Side-chain substitutions in a nanobody modelled against aspartate 1-decarboxylase

This site on aspartate 1-decarboxylase from Gammaproteobacteria presents a mixed chemical problem. Aliphatic side chains lie among acidic and basic ones across helix, strand and loop, so a binder must cover nonpolar surface while accommodating polar groups that are costly to remove from water. All structures and binding changes described here come from computation, and none has been checked by experiment.

Target sequence: MKRIFLSAKLHKVTTTAVELNYEGSCEIDGVLLDAAGIGAFEQIQIYNINNGNRFTTYTILGKDNSGIISVNGAAARKVNVGDVLIIAAYALYSEEELEGYAPRLCYVNNKNILTKISTGSKKSSLY

Starting nanobody sequence: QVQLVESGGGLVQPGGSLRLSCAASGFTFSDYYMTWVRQAPGKGPEWIATIFERGSTQYADSTKGRFTISRDNAKNTLYLQMTSLKPEDTALYYCARDVLEDEDPLWFEYRGPGTQVTVSS

Computed backbone of the complex, before any changes:
Amino acid sequence: MKRIFLSAKLHKVTTTAVELNYEGSCEIDGVLLDAAGIGAFEQIQIYNINNGNRFTTYTILGKDNSGIISVNGAAARKVNVGDVLIIAAYALYSEEELEGYAPRLCYVNNKNILTKISTGSKKSSLY
Amino acid sequence: QVQLVESGGGLVQPGGSLRLSCAASGFTFSDYYMTWVRQAPGKGPEWIATIFERGSTQYADSTKGRFTISRDNAKNTLYLQMTSLKPEDTALYYCARDVLEDEDPLWFEYRGPGTQVTVSS
């Protein structure tokens, strides 16, 4: 039996752009994607802390170390520049894969620069 | 058995350069992000730089622009190129796998014995 578990989280990233007229996607700084183990075109869930909106989209690779977080397409109506987001990825895990389960919880400063990676220790803060 | 062995340290004058190497064995090197950490006498560990599996990098402010982290997955080797060395860079330099939160002992278990860098006139 396969179960859906959190594979990665980008915690409290700041939206740097919204592009209503682009195809639906979220462009994310390549260092953040690499740190989280999230690939280009991978499905993500986005939770907007400022307004409570939630939506699903996919990633586009952004320039490394740019700090870019751009919400594109119709979802741009759910996000303003400056809004703080939680970006989560989920994957299907077998019970064998869960024996080594270690999601990547990535934390950033207010410029979207990576400051910490946690593997989901039960003592870790999730906010 | 995971092994990490640093080399390339030594005595260098201020403004000099060194390249540190870390030979890795006992695990699939390309599957892990790798980190350099240093510890000066009487001080706690200081994170220097991390390189991720696909080659993305991040650096501490104290060494940004002077140090370059790189990896050679074919040789299972991590590198740190240091330039414009200062006396405050004097420390024992460790390579580490999976730099985790302070509460996770794996950070200390998966590191090498270190290589000494001394920057002095």

Residues are numbered sequentially along each chain, without an antibody numbering scheme. Each step makes one or more substitutions in the binder and compares the variant with the reference, the best design up to that point.

For the F52W variant, the predicted affinity declines. In the starting design, F52 of CDR2 rests against target residues D34, A35, L114 and I117, bridging the helix and a segment distant from it in sequence. The tryptophan variant cannot be placed reliably, which suggests that the larger ring does not fit this space. F52 is retained.

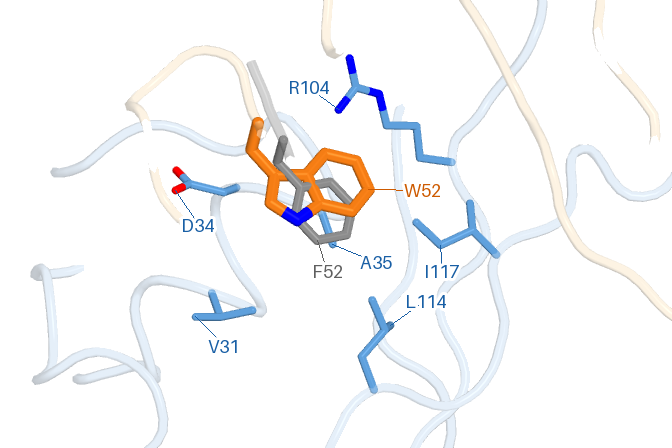
F52W is shown with the old side chain in gray, the new one in orange and target residues, including D34, A35, L114 and I117, in blue. Only one of the repeated predictions is pictured each time, with dashes for its possible hydrogen bonds; the text goes by what most predictions agree on, which may be fewer bonds.

The computed effect of R54K on binding is an improvement. R54, in CDR2, forms a salt bridge with target D34 and hydrogen bonds to the target backbone at L33 and I38. Lysine gives these up, keeping only the packing and the backbone hydrogen bond to D34, so the contacts do not explain the gain. The variant becomes the reference.

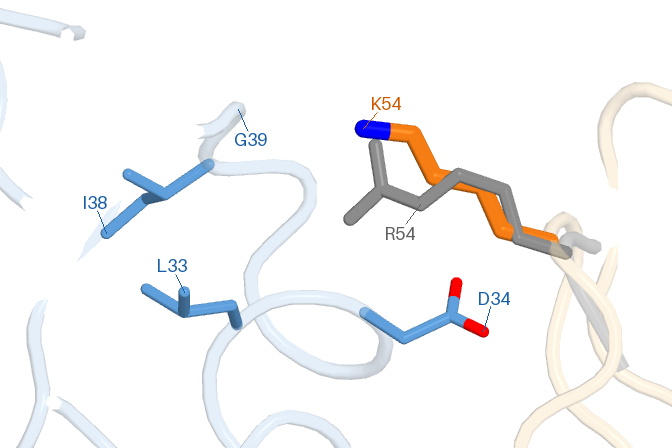
R54K is shown beside target L33, D34, I38 and G39.

Variant S56Y/Q58S has a predicted affinity far below that of the reference. In CDR2, S56 sits against target V31 and D34 and hydrogen bonds to D34 and D64, while Q58 contacts target L114 and bonds to its backbone. No dependable pose emerges for the variant. Tyrosine may crowd the serine's polar niche and the shortened residue 58 may lose its reach, but the two effects cannot be separated. Neither substitution is kept.

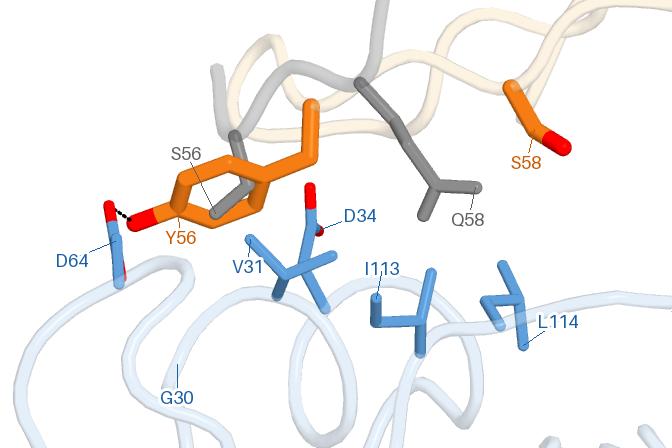
S56Y/Q58S is shown with target residues including V31, D34, D64 and L114.

The Y33D variant is expected to bind the target much more weakly. Y33 of CDR1 lies against target R104 and I117, whereas the aspartate variant has no well-defined binding position. An acid might seem a natural partner for arginine, but the broad surface of the ring apparently matters more than a complementary charge. Y33 stays.

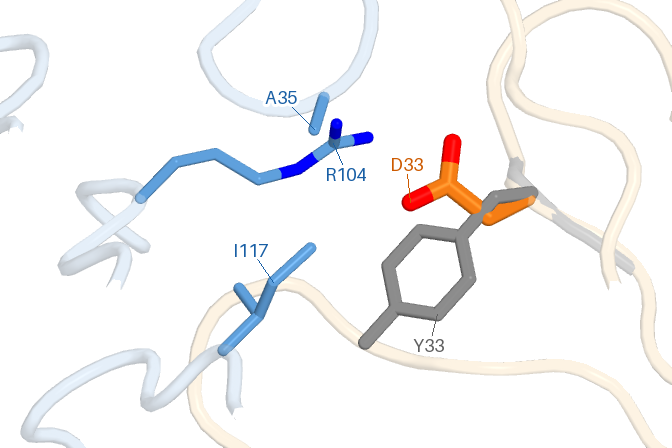
Y33D is overlaid on the reference pose near target A35, R104 and I117.

E53V/K54R, when placed in the reference, leaves modelled binding about where it was. E53 of CDR2 forms a salt bridge with target R104 but also lies near the like-charged D34. Valine removes both interactions and keeps the backbone hydrogen bond to D34. Arginine at binder position 54 recovers its earlier salt bridge and hydrogen bonds, and binder Y33 loses contact with R104. Since arginine alone ranks below lysine, valine may be offsetting that cost, although it is not tested separately. The reference is unchanged.

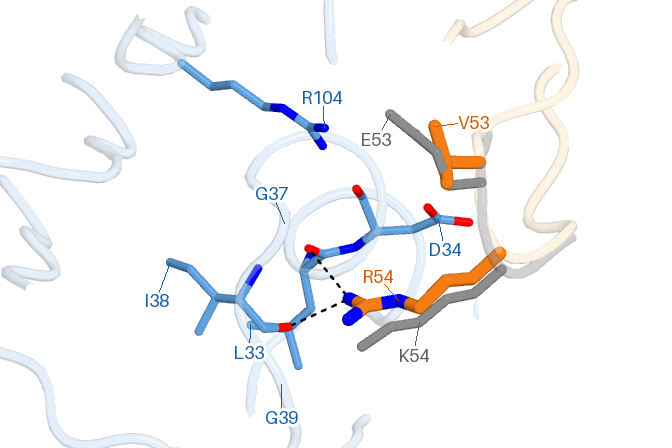
E53V/K54R is shown with target residues including L33, D34, I38 and R104.

With Y33E/E103Y, the predicted association deteriorates sharply. The binder again loses the ring that meets target R104 and I117, while E103 of CDR3 has no persistent target contact to lose. The placement of the variant is uncertain. The resemblance to Y33D points toward position 33, though a cost from the new tyrosine cannot be excluded, and both substitutions are dropped.

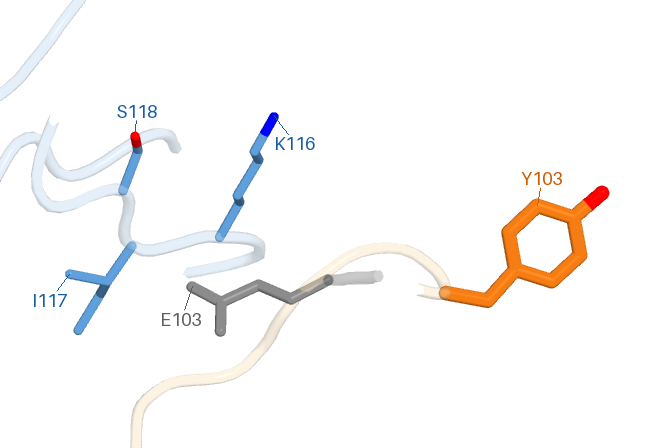
E103Y is overlaid on the reference pose beside target K116, I117 and S118.

For the G55R/L100V variant, the computed affinity falls steeply. G55 of CDR2 hydrogen bonds through its backbone to target D34, and L100 of CDR3 lies along target L114, T115, K116 and I117. The variant yields no trustworthy complex. Arginine could strain a loop suited to glycine, and valine could be too short to cover the same stretch, but this step isolates neither. The reference stands.

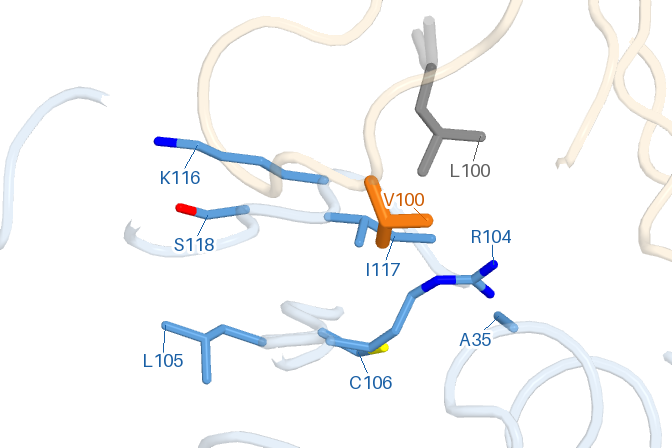
L100V is overlaid on the reference pose among target residues including R104, K116 and I117.

The effect of L100Y, judged against the reference, is a gain in predicted binding. Tyrosine preserves the packing along target L114 to I117 and adds a hydrogen bond to the L114 backbone. A large side chain with a polar tip plausibly suits this mixture of nonpolar surface and accessible main chain. Nearby, binder Q58 trades its own bond to that backbone for contact with target V31 and a hydrogen bond to target N65. Binder F52 loses contact with V31, and binder T57 loses a backbone bond to N65. L100Y is carried forward with R54K.

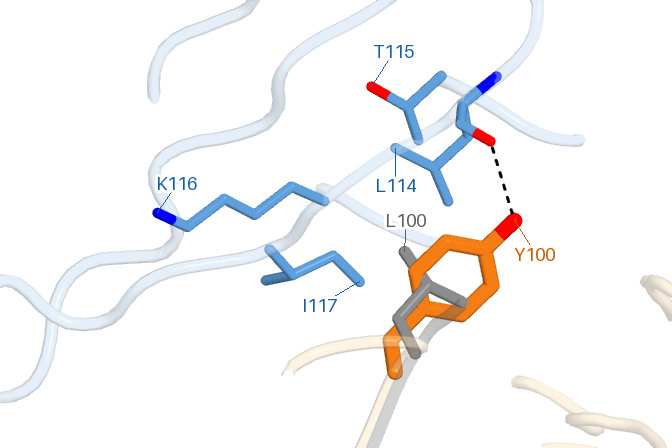
L100Y is shown alongside target L114, T115, K116 and I117.

Variant G55D shows decreased affinity in the model. The backbone hydrogen bond to target D34 survives, so no lost contact accounts for the decline. Repulsion between the new carboxylate and D34 may contribute, as may the loss of glycine's backbone freedom. G55 is retained.

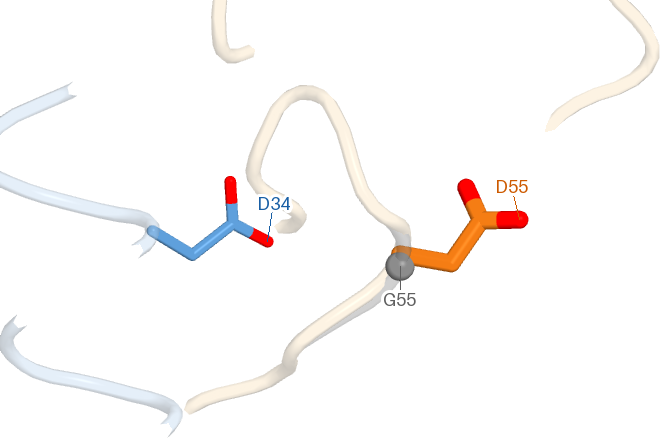
G55D is shown next to target D34.

The F52N/Q58R variant is predicted to bind far less well. Asparagine removes the ring that spans target D34, A35, L114 and I117, and arginine replaces a glutamine that now touches target V31 and bonds to N65. The binder finds no convincing position. Loss of nonpolar packing is a reasonable explanation, although the longer, charged residue at 58 may share responsibility. The pair is set aside.

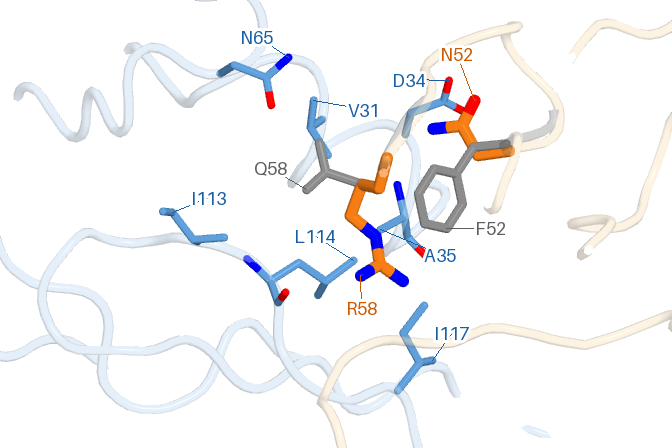
F52N/Q58R is overlaid on the reference pose with target residues including V31, D34, N65, L114 and I117.

S56K, when placed in the reference, shifts computed binding strongly in the unfavorable direction. The serine hydrogen bonds to target D34 and D64, and lysine might in principle pair with either acid, yet no reliable pose results. The space beside target V31 and D34 seems to need a compact hydroxyl more than a positive charge on a long chain. S56 stays.

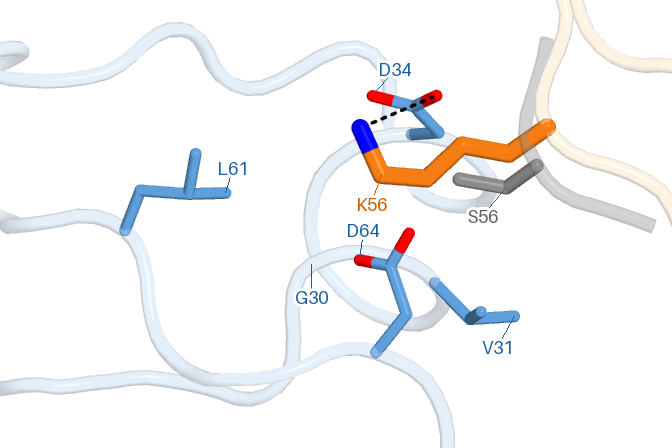
S56K is shown with target G30, V31, D34, L61 and D64.

With S56F, the modelled association weakens greatly. The binder adopts a different pose, in which F56 lies against target L114 to I117 and the serine's contacts with V31, D34 and D64 are gone. The ring probably cannot be accommodated in the original arrangement, and its new contacts do not appear to compensate. The substitution is not kept.

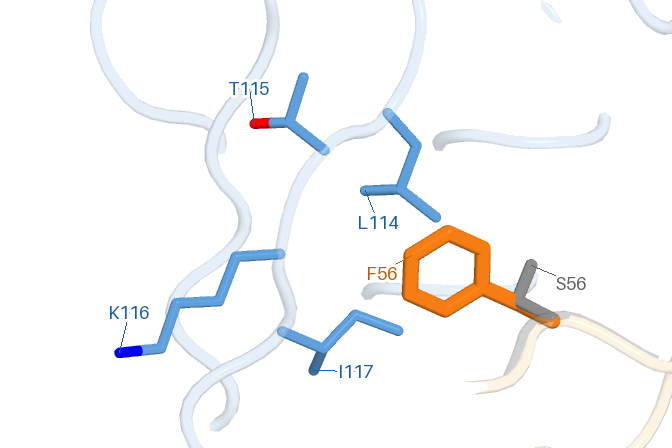
S56F is shown near target L114, T115, K116 and I117, with the reference binder overlaid on the new pose.

For the G55Y variant, the expected affinity drops substantially. The glycine backbone bonds to target D34 in the reference, but the variant cannot be positioned with confidence. Since both an acid and a neutral aromatic are unfavorable here, the likelier common cause is limited room or a backbone shape that favors glycine. G55 remains.

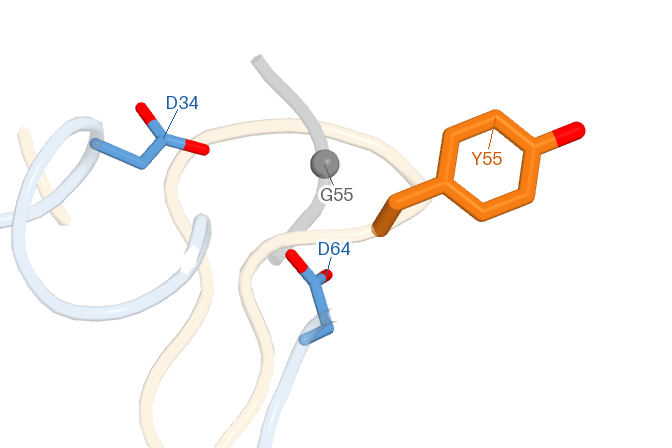
G55Y is overlaid on the reference pose near target D34 and D64.

The predicted effect of E53M/D102T on binding is a large improvement. Methionine keeps the backbone hydrogen bond to target D34, removes the negative charge beside it, and replaces the salt bridge to target R104 with packing. In CDR3, D102 has no lasting contact, whereas T102 rests on target T115 and hydrogen bonds to its backbone through both side chain and main chain. Elsewhere, binder D31 gains a backbone bond to R104 as binder Y33 loses contact with it, and binder F52 and E103 pick up target V31 and T115, respectively. Relief of repulsion and closer pairing with the strand may both contribute, and neither substitution can be credited alone. Both enter the reference.

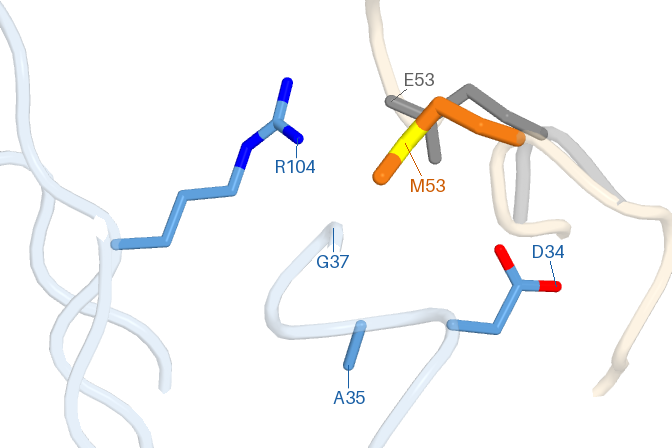
E53M is shown with target D34, A35, G37 and R104.

Variant T57K roughly matches the reference in computed affinity. T57 of CDR2 only grazes target N65, and lysine does the same, so the added charge apparently finds no useful partner. The reference keeps threonine.

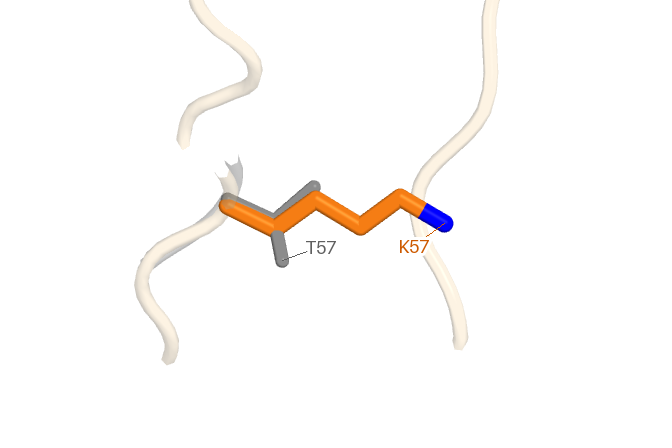
T57K is shown with no target residue close enough to be drawn.

The F52I variant is expected to bind much more poorly. F52 now contacts target V31, D34, A35, L114 and I117, and with isoleucine the model settles on no clear complex. Hydrophobicity alone therefore seems insufficient. Together with F52W, this step suggests that the site selects for the size and flat shape of a phenyl ring, and F52 is kept.

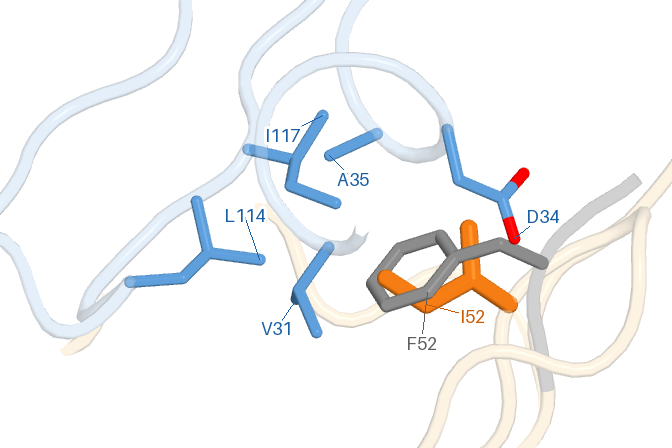
F52I is shown among target V31, D34, A35, L114 and I117.

T57D, when placed in the reference, leaves predicted binding essentially unchanged. Aspartate loses the marginal contact with target N65 and makes no stable replacement. Tolerance of either charge suggests that this side chain contributes little to the interface. The substitution is not carried forward.

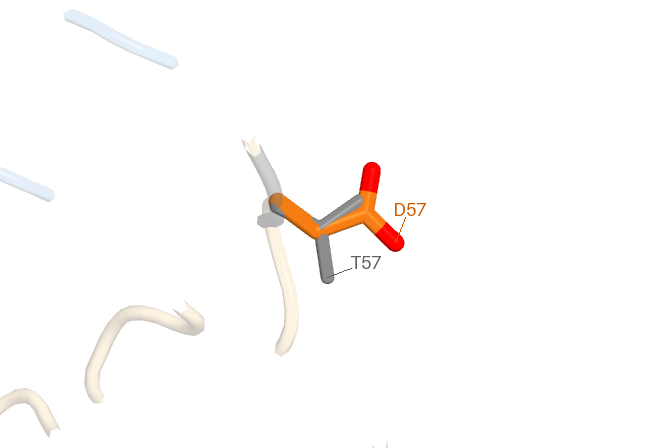
T57D is shown with no target residue near enough to appear.

The best design overall carries E53M/R54K/L100Y/D102T. It is predicted to bind far better than the starting nanobody, and its interface is modelled with confidence.

Final sequence: QVQLVESGGGLVQPGGSLRLSCAASGFTFSDYYMTWVRQAPGKGPEWIATIFMKGSTQYADSTKGRFTISRDNAKNTLYLQMTSLKPEDTALYYCARDVYETEDPLWFEYRGPGTQVTVSS

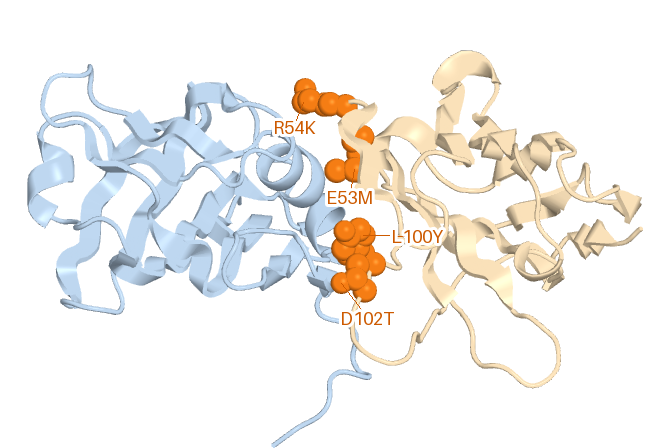
The whole final complex is shown with the target in pale blue, the binder in pale orange and the side chains that differ from the start as orange spheres.

The predictions favor a binder that holds the target helix around D34 with CDR2 and follows target L114 to I117 with CDR3. In CDR2, phenylalanine at 52 bridges the two surfaces, while the backbone of residues 53 to 56 hydrogen bonds to D34. The preferred side chains there are an uncharged methionine at 53 against target R104, lysine over arginine at 54, glycine at 55, and a small serine at 56 that bonds to target D34 and D64. Binder Q58 adds contacts with target V31 and N65, and the ring of Y33 in CDR1 covers target I117. In CDR3, the favored residues both pack and hydrogen bond to the target backbone, namely tyrosine at 100 and threonine at 102, although T102 and M53 are supported only as a pair. Binder D98, E101, E103 and W107 extend the contact to target T119, K116, T115 and K123, respectively.

The predictions disfavor a larger ring or a branched aliphatic at binder position 52, an acid at 33, replacement of the glycine at 55, and long or bulky residues at 56, while position 57 accepts either charge without benefit. On this modelled surface, close fit and backbone hydrogen bonding appear to count for more than placing a charge opposite each charged target residue.